The starting design is an antibody Fv that sits against a lysozyme from Enterobacterales, with its heavy-chain loops along one target loop and its light-chain loops reaching across to the neighbouring helices. Structures and outcomes here are all computed, so every effect on binding is a prediction and none is a measurement.

Target sequence: MQYEQGVNQLVKVKITQGQFDALVSFAYNLGLRSLSTSTLLQKLNDGNKQGAADQFGRWVNAGGKRLDGLVARRAAEREMFLS

Starting design: VH: EVQLQESGPSLVKPSQTLSLTCSVTGDSITSGWWSWIRKFPGNKLEYMGYINYRGLTFYHPSLKSRISITRDTSKNQHYLQLSSVTTEDTATYYCANTNMQYWGEGTLVTVSA VL: DIVLTQSPATLSVTPGDSVSLSCRASQSVSNQLHWYQQKSHESPRLLIKYATKLLSGIPSRFSGSGSGTDFTLSINSVETEDFGMYFCQQDLLLPYTFGGGTKLEIK

In silico complex, binder last:
Amino acid sequence: MQYEQGVNQLVKVKITQGQFDALVSFAYNLGLRSLSTSTLLQKLNDGNKQGAADQFGRWVNAGGKRLDGLVARRAAEREMFLS
Amino acid sequence: EVQLQESGPSLVKPSQTLSLTCSVTGDSITSGWWSWIRKFPGNKLEYMGYINYRGLTFYHPSLKSRISITRDTSKNQHYLQLSSVTTEDTATYYCANTNMQYWGEGTLVTVSA
Amino acid sequence: DIVLTQSPATLSVTPGDSVSLSCRASQSVSNQLHWYQQKSHESPRLLIKYATKLLSGIPSRFSGSGSGTDFTLSINSVETEDFGMYFCQQDLLLPYTFGGGTKLEIK
């Protein structure tokens, strides 16, 4: 609910349900602040959906380390966004 | 290319409702979100609110009890209503697209008895 | 609300001068700071988005810099068509806000 409302207030272009769900998953995992300042969101709001999709893979670190679980989660979110 | 045009009365009496139309050509209003902005005498700009591609709205907190933004997708128009106006609502009103890159020409609305 | 403070309020210059206009935010807006020009009897015109990205069709004498809370719009060699109002605007947090503007006028 909170994350869905936040995504609705951040996304300025028409998106599919899959794109919406991917962004909600992103925001739930990383926070709405991370999404709000991200290059991902800026590209999306400029209408560049492929460029936005390419940004998911950059968000794979926790505590300064690349984590395989985050890599997998970002990849799944990217697939959902592109479907 | 997106074009926007505001229309409505240029003179409104205090306590009445200000009603404006934004007509959009070159894009569907269901593809992005659409904003209303006003410029007061003295060059102060105020973001009033938006209606987004899903029809969800945001209103500036100071206006929330008096403002309504609606749309008619079949006419590709969106509308501003501001109730209970006072002379402090005298301003030039603009509509603008998603990233506020394209603005209408603006319409001066004077609130005077 | 995020307050954007522009300075100076008025800048009087001769064509050919180079100028810088300041916008300071009351809290970080990351790079979500945009610059508009508004000439008399015209609608605002977007010049720069995301602090530094010049829009297509805007002369290269315009540039933007800064991030976080301190932002600058620079005009290299002002031309007579550049006189007018300049506003900064943030869209990181609702409600979106504009600065009070800088008037660029002929000396």

Numbering runs sequentially along each chain and follows no antibody scheme. Binder residues are marked VH or VL, and unmarked residues belong to the lysozyme.

Target Lys12 lies at the centre of the interface. It forms a salt bridge with VL Asp91, rests against VH Trp33, VH Thr98 and VL Tyr96, and shares a backbone hydrogen bond with VH Trp33. VH Ser31 makes a similar backbone bond with Lys14, while VH Tyr53 covers Val13, Lys14 and Ile15. On the helical side, VL Asn31 and VL Tyr50 meet Gln42, VH Asn99 bonds to the backbone of Asn45, and the framework residue VL Lys49 pairs with Asp46. Each trial modifies the best design so far, called the parent.

Trial 1 is VL L55V, in CDR-L2, where the leucine has no stable contact with the target. The variant matches the parent in silico and is not kept. Valine makes no stable contact either, though VH Tyr53 picks up Val11 elsewhere. Exchanging one aliphatic side chain for another away from the target probably changes little that matters.

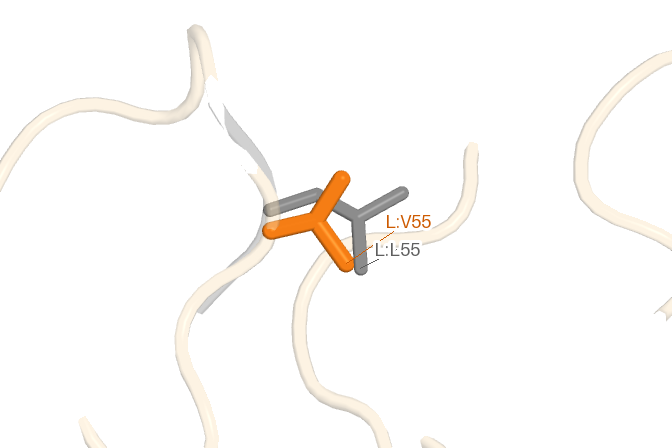
VL L55V, with no target residue near enough to draw; close-ups show the old side chain in gray, the new one in orange and target residues in blue. These views use one predicted model apiece and draw its polar contacts as dashes; some don't hold up in repeat predictions, and the text doesn't count them.

Trial 2 makes VH G32D in CDR-H1, at a glycine that just grazes Lys12 and Val13. It underperforms the parent in silico by a wide margin. The model cannot place the complex with confidence, so there are no new contacts to read. The glycine lies between the two residues that bond to the target's backbone, and a charged side chain may crowd that close approach or distort the loop.

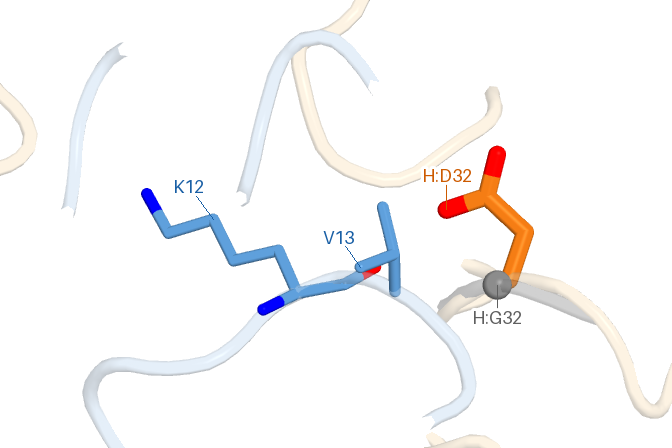
VH G32D beside target Lys12 and Val13.

Trial 3 combines VH N52S + VH L56H in CDR-H2. The asparagine brushes Asn8, and the leucine lies against the same residue. In silico the pair is level with the parent, which stays. VH Ser52 has no lasting contact, VH His56 only skims Asn8, and VH Tyr53 adds packing on Lys12. These contacts with Asn8 seem to count for little, although the two substitutions could offset each other.

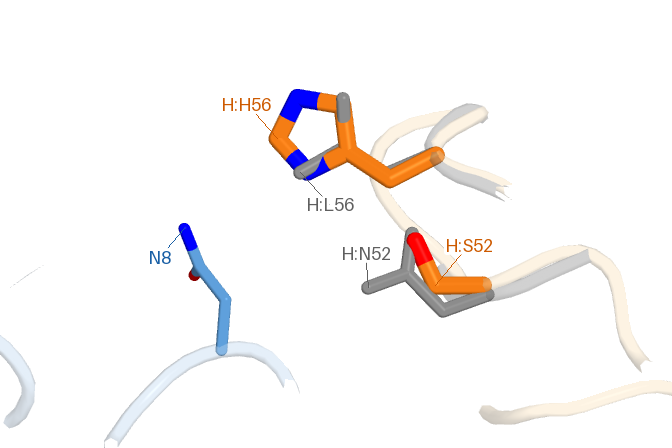
VH N52S + VH L56H near target Asn8.

Trial 4 tests VH L56S alone, again replacing the leucine that rests on Asn8. The result is a tie in silico, and the leucine remains. Serine hardly reaches Asn8, whose hydrogen bond passes from VH Arg54 to VH Asn52. The amide of Asn8 can apparently accept different partners, so one arrangement may serve as well as another.

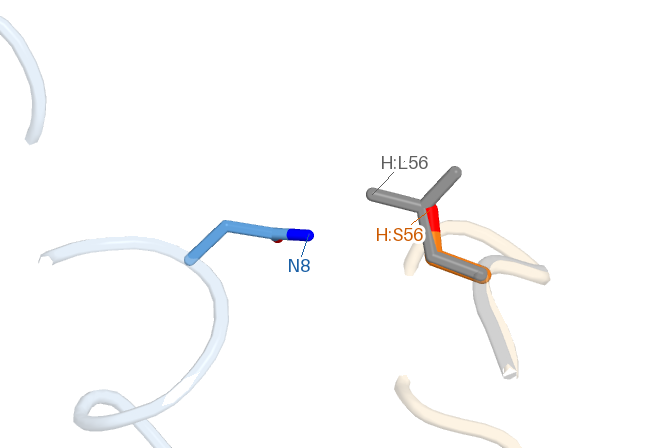
VH L56S next to target Asn8.

Trial 5 introduces VL Q32M in CDR-L1, where the glutamine makes only glancing contact with Ser36, Thr37 and Gln42. This design outperforms the parent in silico and takes its place. Methionine packs against Gln42, and VH Tyr53 gains contact with Val11. A polar amide at an interface pays for shedding water unless it finds hydrogen-bond partners. Methionine is similarly long and flexible but mostly nonpolar, so it plausibly fills the space at lower cost.

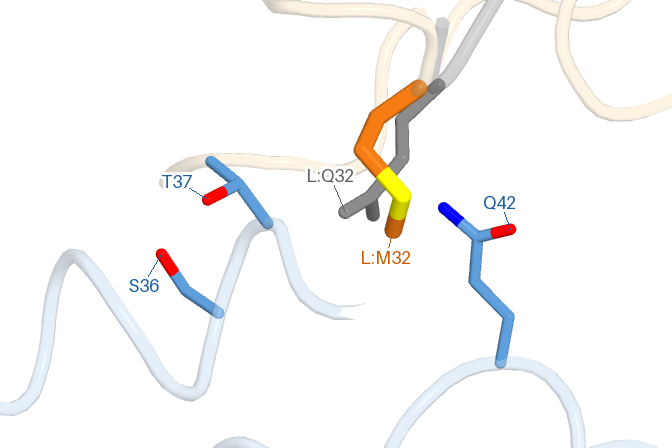
VL Q32M with target Ser36, Thr37 and Gln42.

Trial 6 is VH W33P. In the parent, this CDR-H1 tryptophan lies against Gln9, Val11 and Lys12 and makes the backbone hydrogen bond with Lys12. The variant heavily underperforms in silico. Proline retains only the packing on Lys12, and the backbone bond disappears. VH Tyr53 also lets go of Val11, and VH Asn99 of Asn45. Proline has no amide hydrogen to donate and restricts the backbone's shape, which likely spoils the pairing with the target loop.

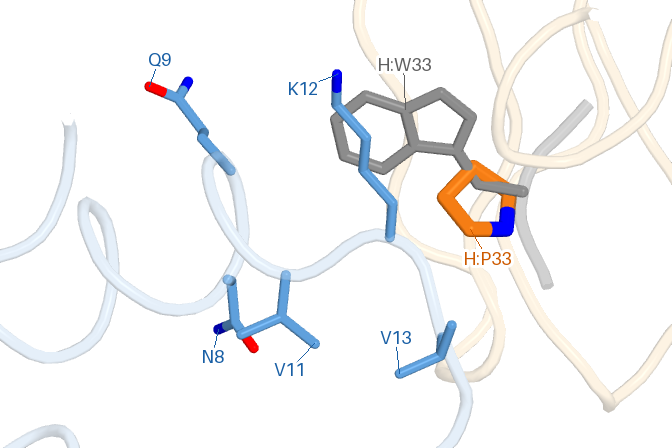
VH W33P among target Asn8, Gln9, Val11, Lys12 and Val13.

Trial 7 changes a tyrosine on each chain, VH Y53F + VL Y50N. The first covers Val11, Val13 and Lys14, and the second, in CDR-L2, rests on Gln42. Together the substitutions underperform the parent severely in silico, and no reliable binding pose emerges. One removes just a hydroxyl and the other a whole aromatic ring. Losing the ring is the larger chemical change, but neither substitution is tested alone, so the blame cannot be assigned.

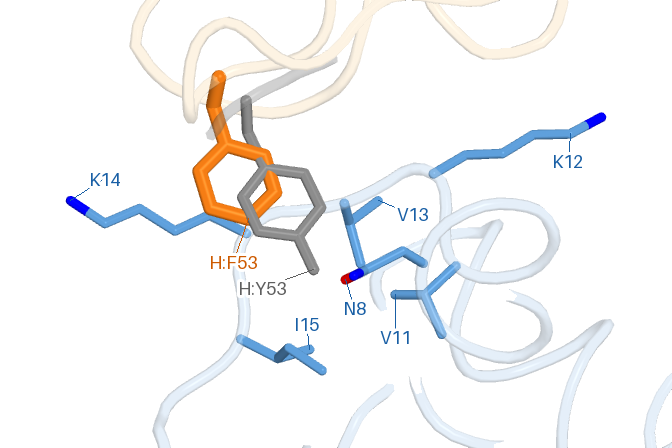
VH Y53F, laid onto the parent's pose, with target Asn8, Val11, Lys12, Val13, Lys14 and Ile15.

Trial 8 makes VH W33L, replacing the tryptophan that spans Gln9, Val11 and Lys12 and bonds to the Lys12 backbone. The variant outperforms the parent in silico and is carried forward. Leucine keeps both the backbone bond and the packing on Lys12, while giving up the other two residues. VL Leu94 loses Gln9 as well. In exchange, VH Tyr53 packs on Lys12, VH Asn99 hydrogen-bonds to it, and VL Tyr50 packs on Asp46.

Set beside proline, leucine suggests that this position needs an ordinary backbone more than a large ring. The smaller side chain may also let its neighbours settle around the lysine.

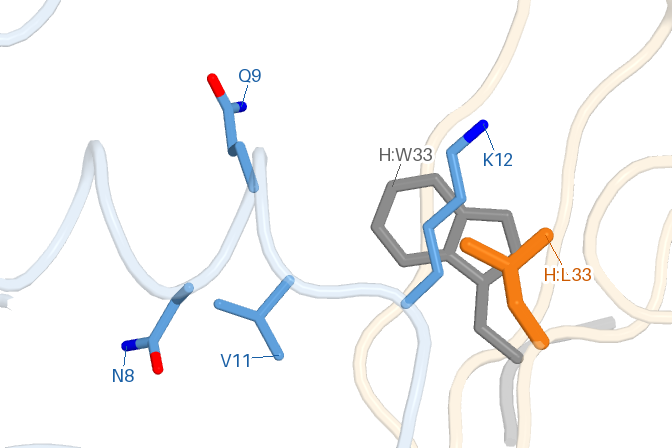
VH W33L with target Asn8, Gln9, Val11 and Lys12.

Trial 9 is VH M100G, at a CDR-H3 methionine with no persistent target contact. In silico it underperforms, and the methionine stays. Glycine does not reach the target either, but VH Asn99 next door loses hydrogen bonds to Lys12 and Asp46, and VH Tyr53 trades Lys12 for Ile15. The methionine probably supports this short loop from behind, whereas glycine would leave a gap and a looser backbone.

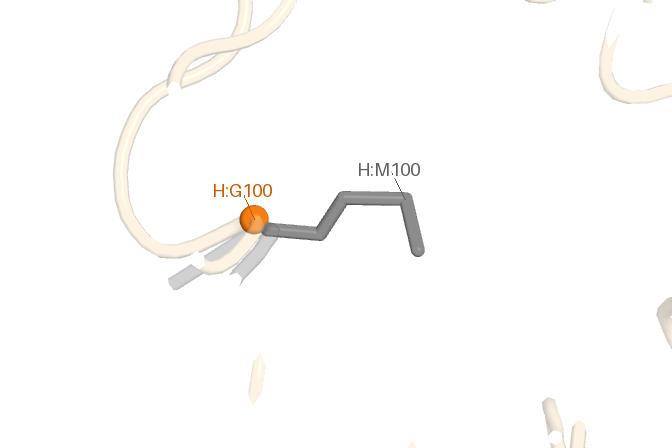
VH M100G, with no target residue close enough to be shown.

Trial 10 pairs VL D91E + VL L92Y in CDR-L3. The aspartate forms the salt bridge with Lys12, and the leucine sits against Ser36. The combination underperforms by a large margin in silico. Glutamate keeps the salt bridge and packs on Lys12, while tyrosine hydrogen-bonds to Arg33 and lies against Arg33 and Thr37. Elsewhere, however, the bonds from VH Asn99 to Lys12 and from VL Tyr50 to Asp46 are lost, as is the packing of VL Ser30 on Thr37.

Both new side chains are larger and may push the surrounding contacts out of line, though their effects cannot be separated here. Extra contacts at the substituted positions do not guarantee a better interface.

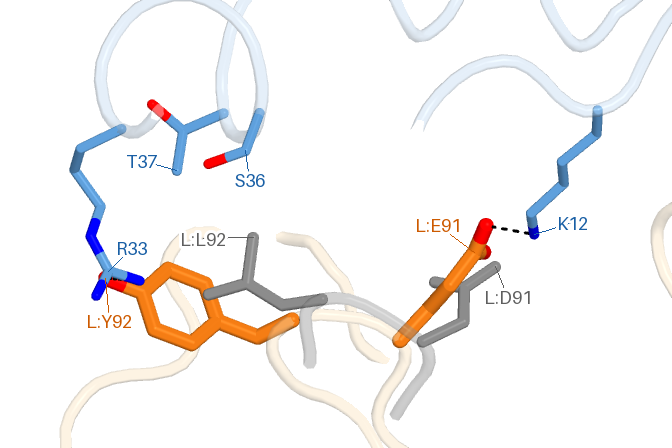
VL D91E + VL L92Y with target Lys12, Arg33, Ser36 and Thr37.

Trial 11 makes VH W34Q + VH L56S. In the current parent, neither the CDR-H1 tryptophan nor the CDR-H2 leucine stays in contact with the target. The double substitution outperforms in silico and becomes the parent. VH Ser56 and VH Asn52 now hydrogen-bond to Asn8, and VH Arg54 no longer does. VH Tyr53 moves from Lys12 to Ile15, VL Leu94 regains Gln9, and VH Asn99 loses its bond to Lys12.

VH Gln34 itself makes no stable target contact, so any effect it has is presumably indirect, perhaps through the shape of CDR-H1. The new bonds to Asn8 are a tempting explanation, but VH L56S was neutral in an earlier background, and this trial cannot divide the credit.

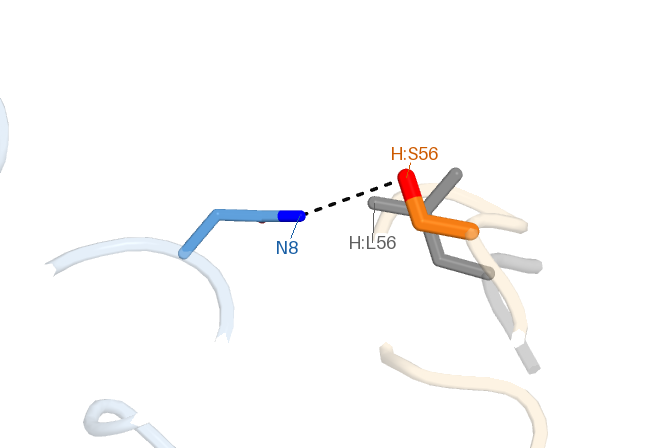
VH L56S, one of the two substitutions, beside target Asn8.

Trial 12 is VH R54S, at a CDR-H2 arginine that now rests against Phe20. The shorter side chain underperforms in silico. Serine makes no stable contact, both VH Asn52 and VH Ser56 lose their bonds to Asn8, and VH Tyr53 shifts from Ile15 back to Lys12. Arginine's long chain and flat guanidinium group suit an aromatic neighbour, and that contact may steady the whole loop.

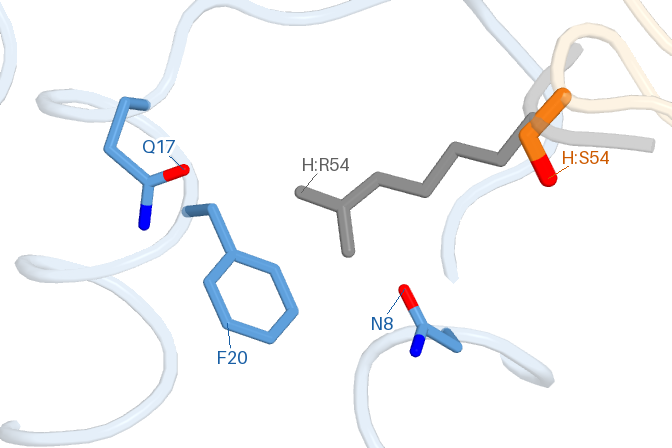
VH R54S with target Asn8, Gln17 and Phe20.

Trial 13 restores both original tryptophans with VH L33W + VH Q34W. The leucine packs on Lys12 and bonds to its backbone, while the glutamine stays clear of the target. The variant greatly underperforms the parent in silico. VH Trp33 again covers Gln9, Val11 and Lys12, but this time without the backbone bond, and VH Trp34 makes no stable contact. The two bulky rings may hold CDR-H1 in a less suitable shape. This agrees with the earlier gain from leucine, without revealing how much each reversal costs.

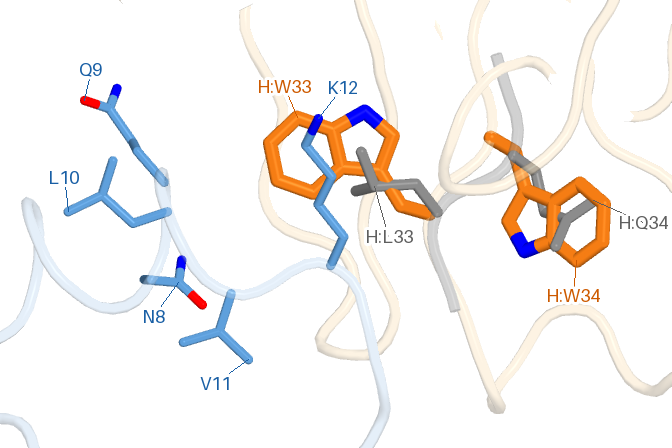
VH L33W + VH Q34W with target Asn8, Gln9, Leu10, Val11 and Lys12.

Trial 14 makes VL L92F alone, at the leucine that lies against Ser36. Phenylalanine underperforms leucine in silico. The ring packs on Thr37 instead, and VL Ser30 loses its own contact with that residue. As with tyrosine in trial 10, an aromatic group here appears to displace a neighbour, which suggests that leucine better fits the available space.

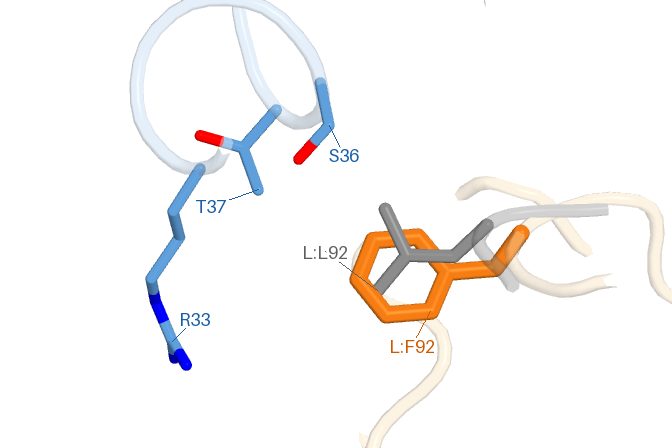
VL L92F near target Arg33, Ser36 and Thr37.

Trial 15 is the reversal VH S56L, removing the serine that hydrogen-bonds to Asn8. It performs about as well as the parent in silico, and serine is retained. Leucine packs on Asn8, and VH Arg54 takes over the hydrogen bond from VH Asn52, mirroring trial 4. Since serine and leucine are interchangeable in both backgrounds, the gain in trial 11 most likely comes from VH W34Q, although direct contacts do not explain it.

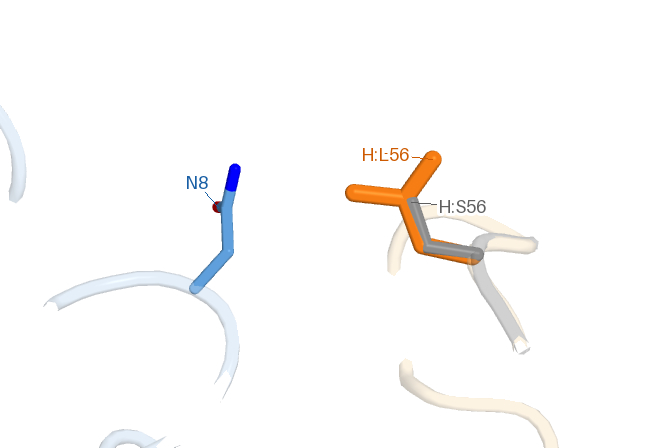
VH S56L beside target Asn8.

Trial 16 tries VL L94V in CDR-L3, where the leucine rests on Gln9. The variant underperforms in silico and is set aside. Valine, one carbon shorter, only grazes Gln9, so the likely cause is insufficient reach. The same exchange made no difference at VL position 55, where there was no target contact to lose.

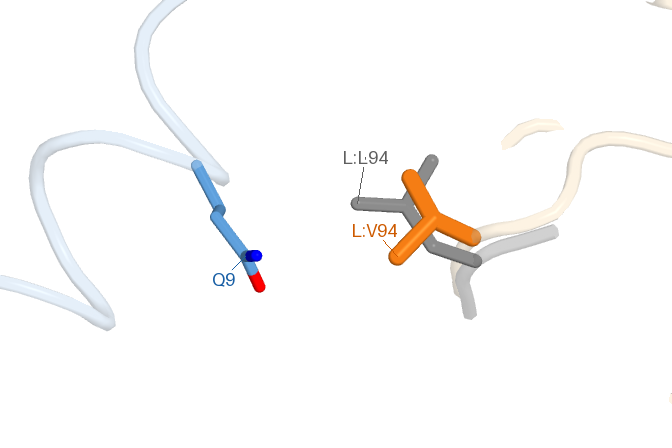
VL L94V next to target Gln9.

The best design overall is the one from trial 11, carrying VH W33L + VH W34Q + VH L56S + VL Q32M. It far outperforms the starting design in silico, and its interface is predicted with confidence.

Final design: VH: EVQLQESGPSLVKPSQTLSLTCSVTGDSITSGLQSWIRKFPGNKLEYMGYINYRGSTFYHPSLKSRISITRDTSKNQHYLQLSSVTTEDTATYYCANTNMQYWGEGTLVTVSA VL: DIVLTQSPATLSVTPGDSVSLSCRASQSVSNMLHWYQQKSHESPRLLIKYATKLLSGIPSRFSGSGSGTDFTLSINSVETEDFGMYFCQQDLLLPYTFGGGTKLEIK

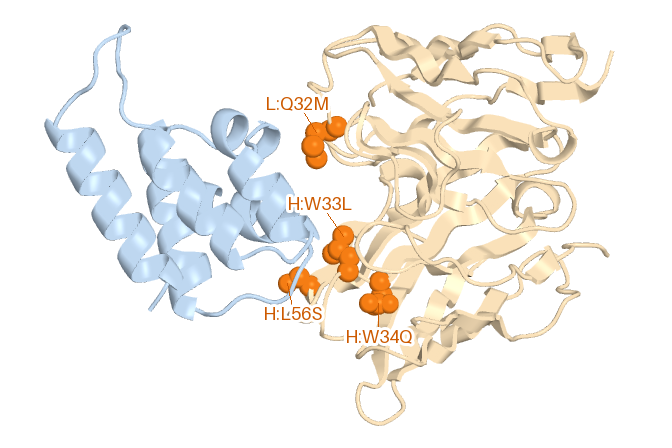
The whole final complex, with the target in pale blue, the binder in pale orange and the side chains that differ from the start as orange spheres.

For this lysozyme, the predictions favor a binder built around Lys12. In the best model, VL Asp91 supplies the opposite charge, while VH Leu33, VH Thr98 and VL Tyr96 pack around the lysine. CDR-H1 pairs with the backbone of Lys12 and Lys14, and does best with glycine at VH 32, leucine at VH 33 and, probably, glutamine at VH 34. VH Tyr53 covers Val13 through Ile15, and the long side chain of VH Arg54 reaches Phe20. Asn8 is less selective, accepting either serine or leucine at VH 56.

On the helical side, the models favor flexible, nonpolar methionine at VL 32 against Gln42, and leucines at VL 92 and VL 94 against Ser36 and Gln9. The best design also keeps VL Tyr50 across Gln42 and Asp46, and VL Lys49 paired with Asp46. The predictions argue against aspartate at VH 32, proline at VH 33, paired tryptophans at VH 33 and VH 34, and aromatic rings at VL 92. They also discourage replacing both interface tyrosines VH Tyr53 and VL Tyr50 at once, or shortening VH Arg54, VL Leu94 or VH Met100, even though the methionine seems only to support its neighbours.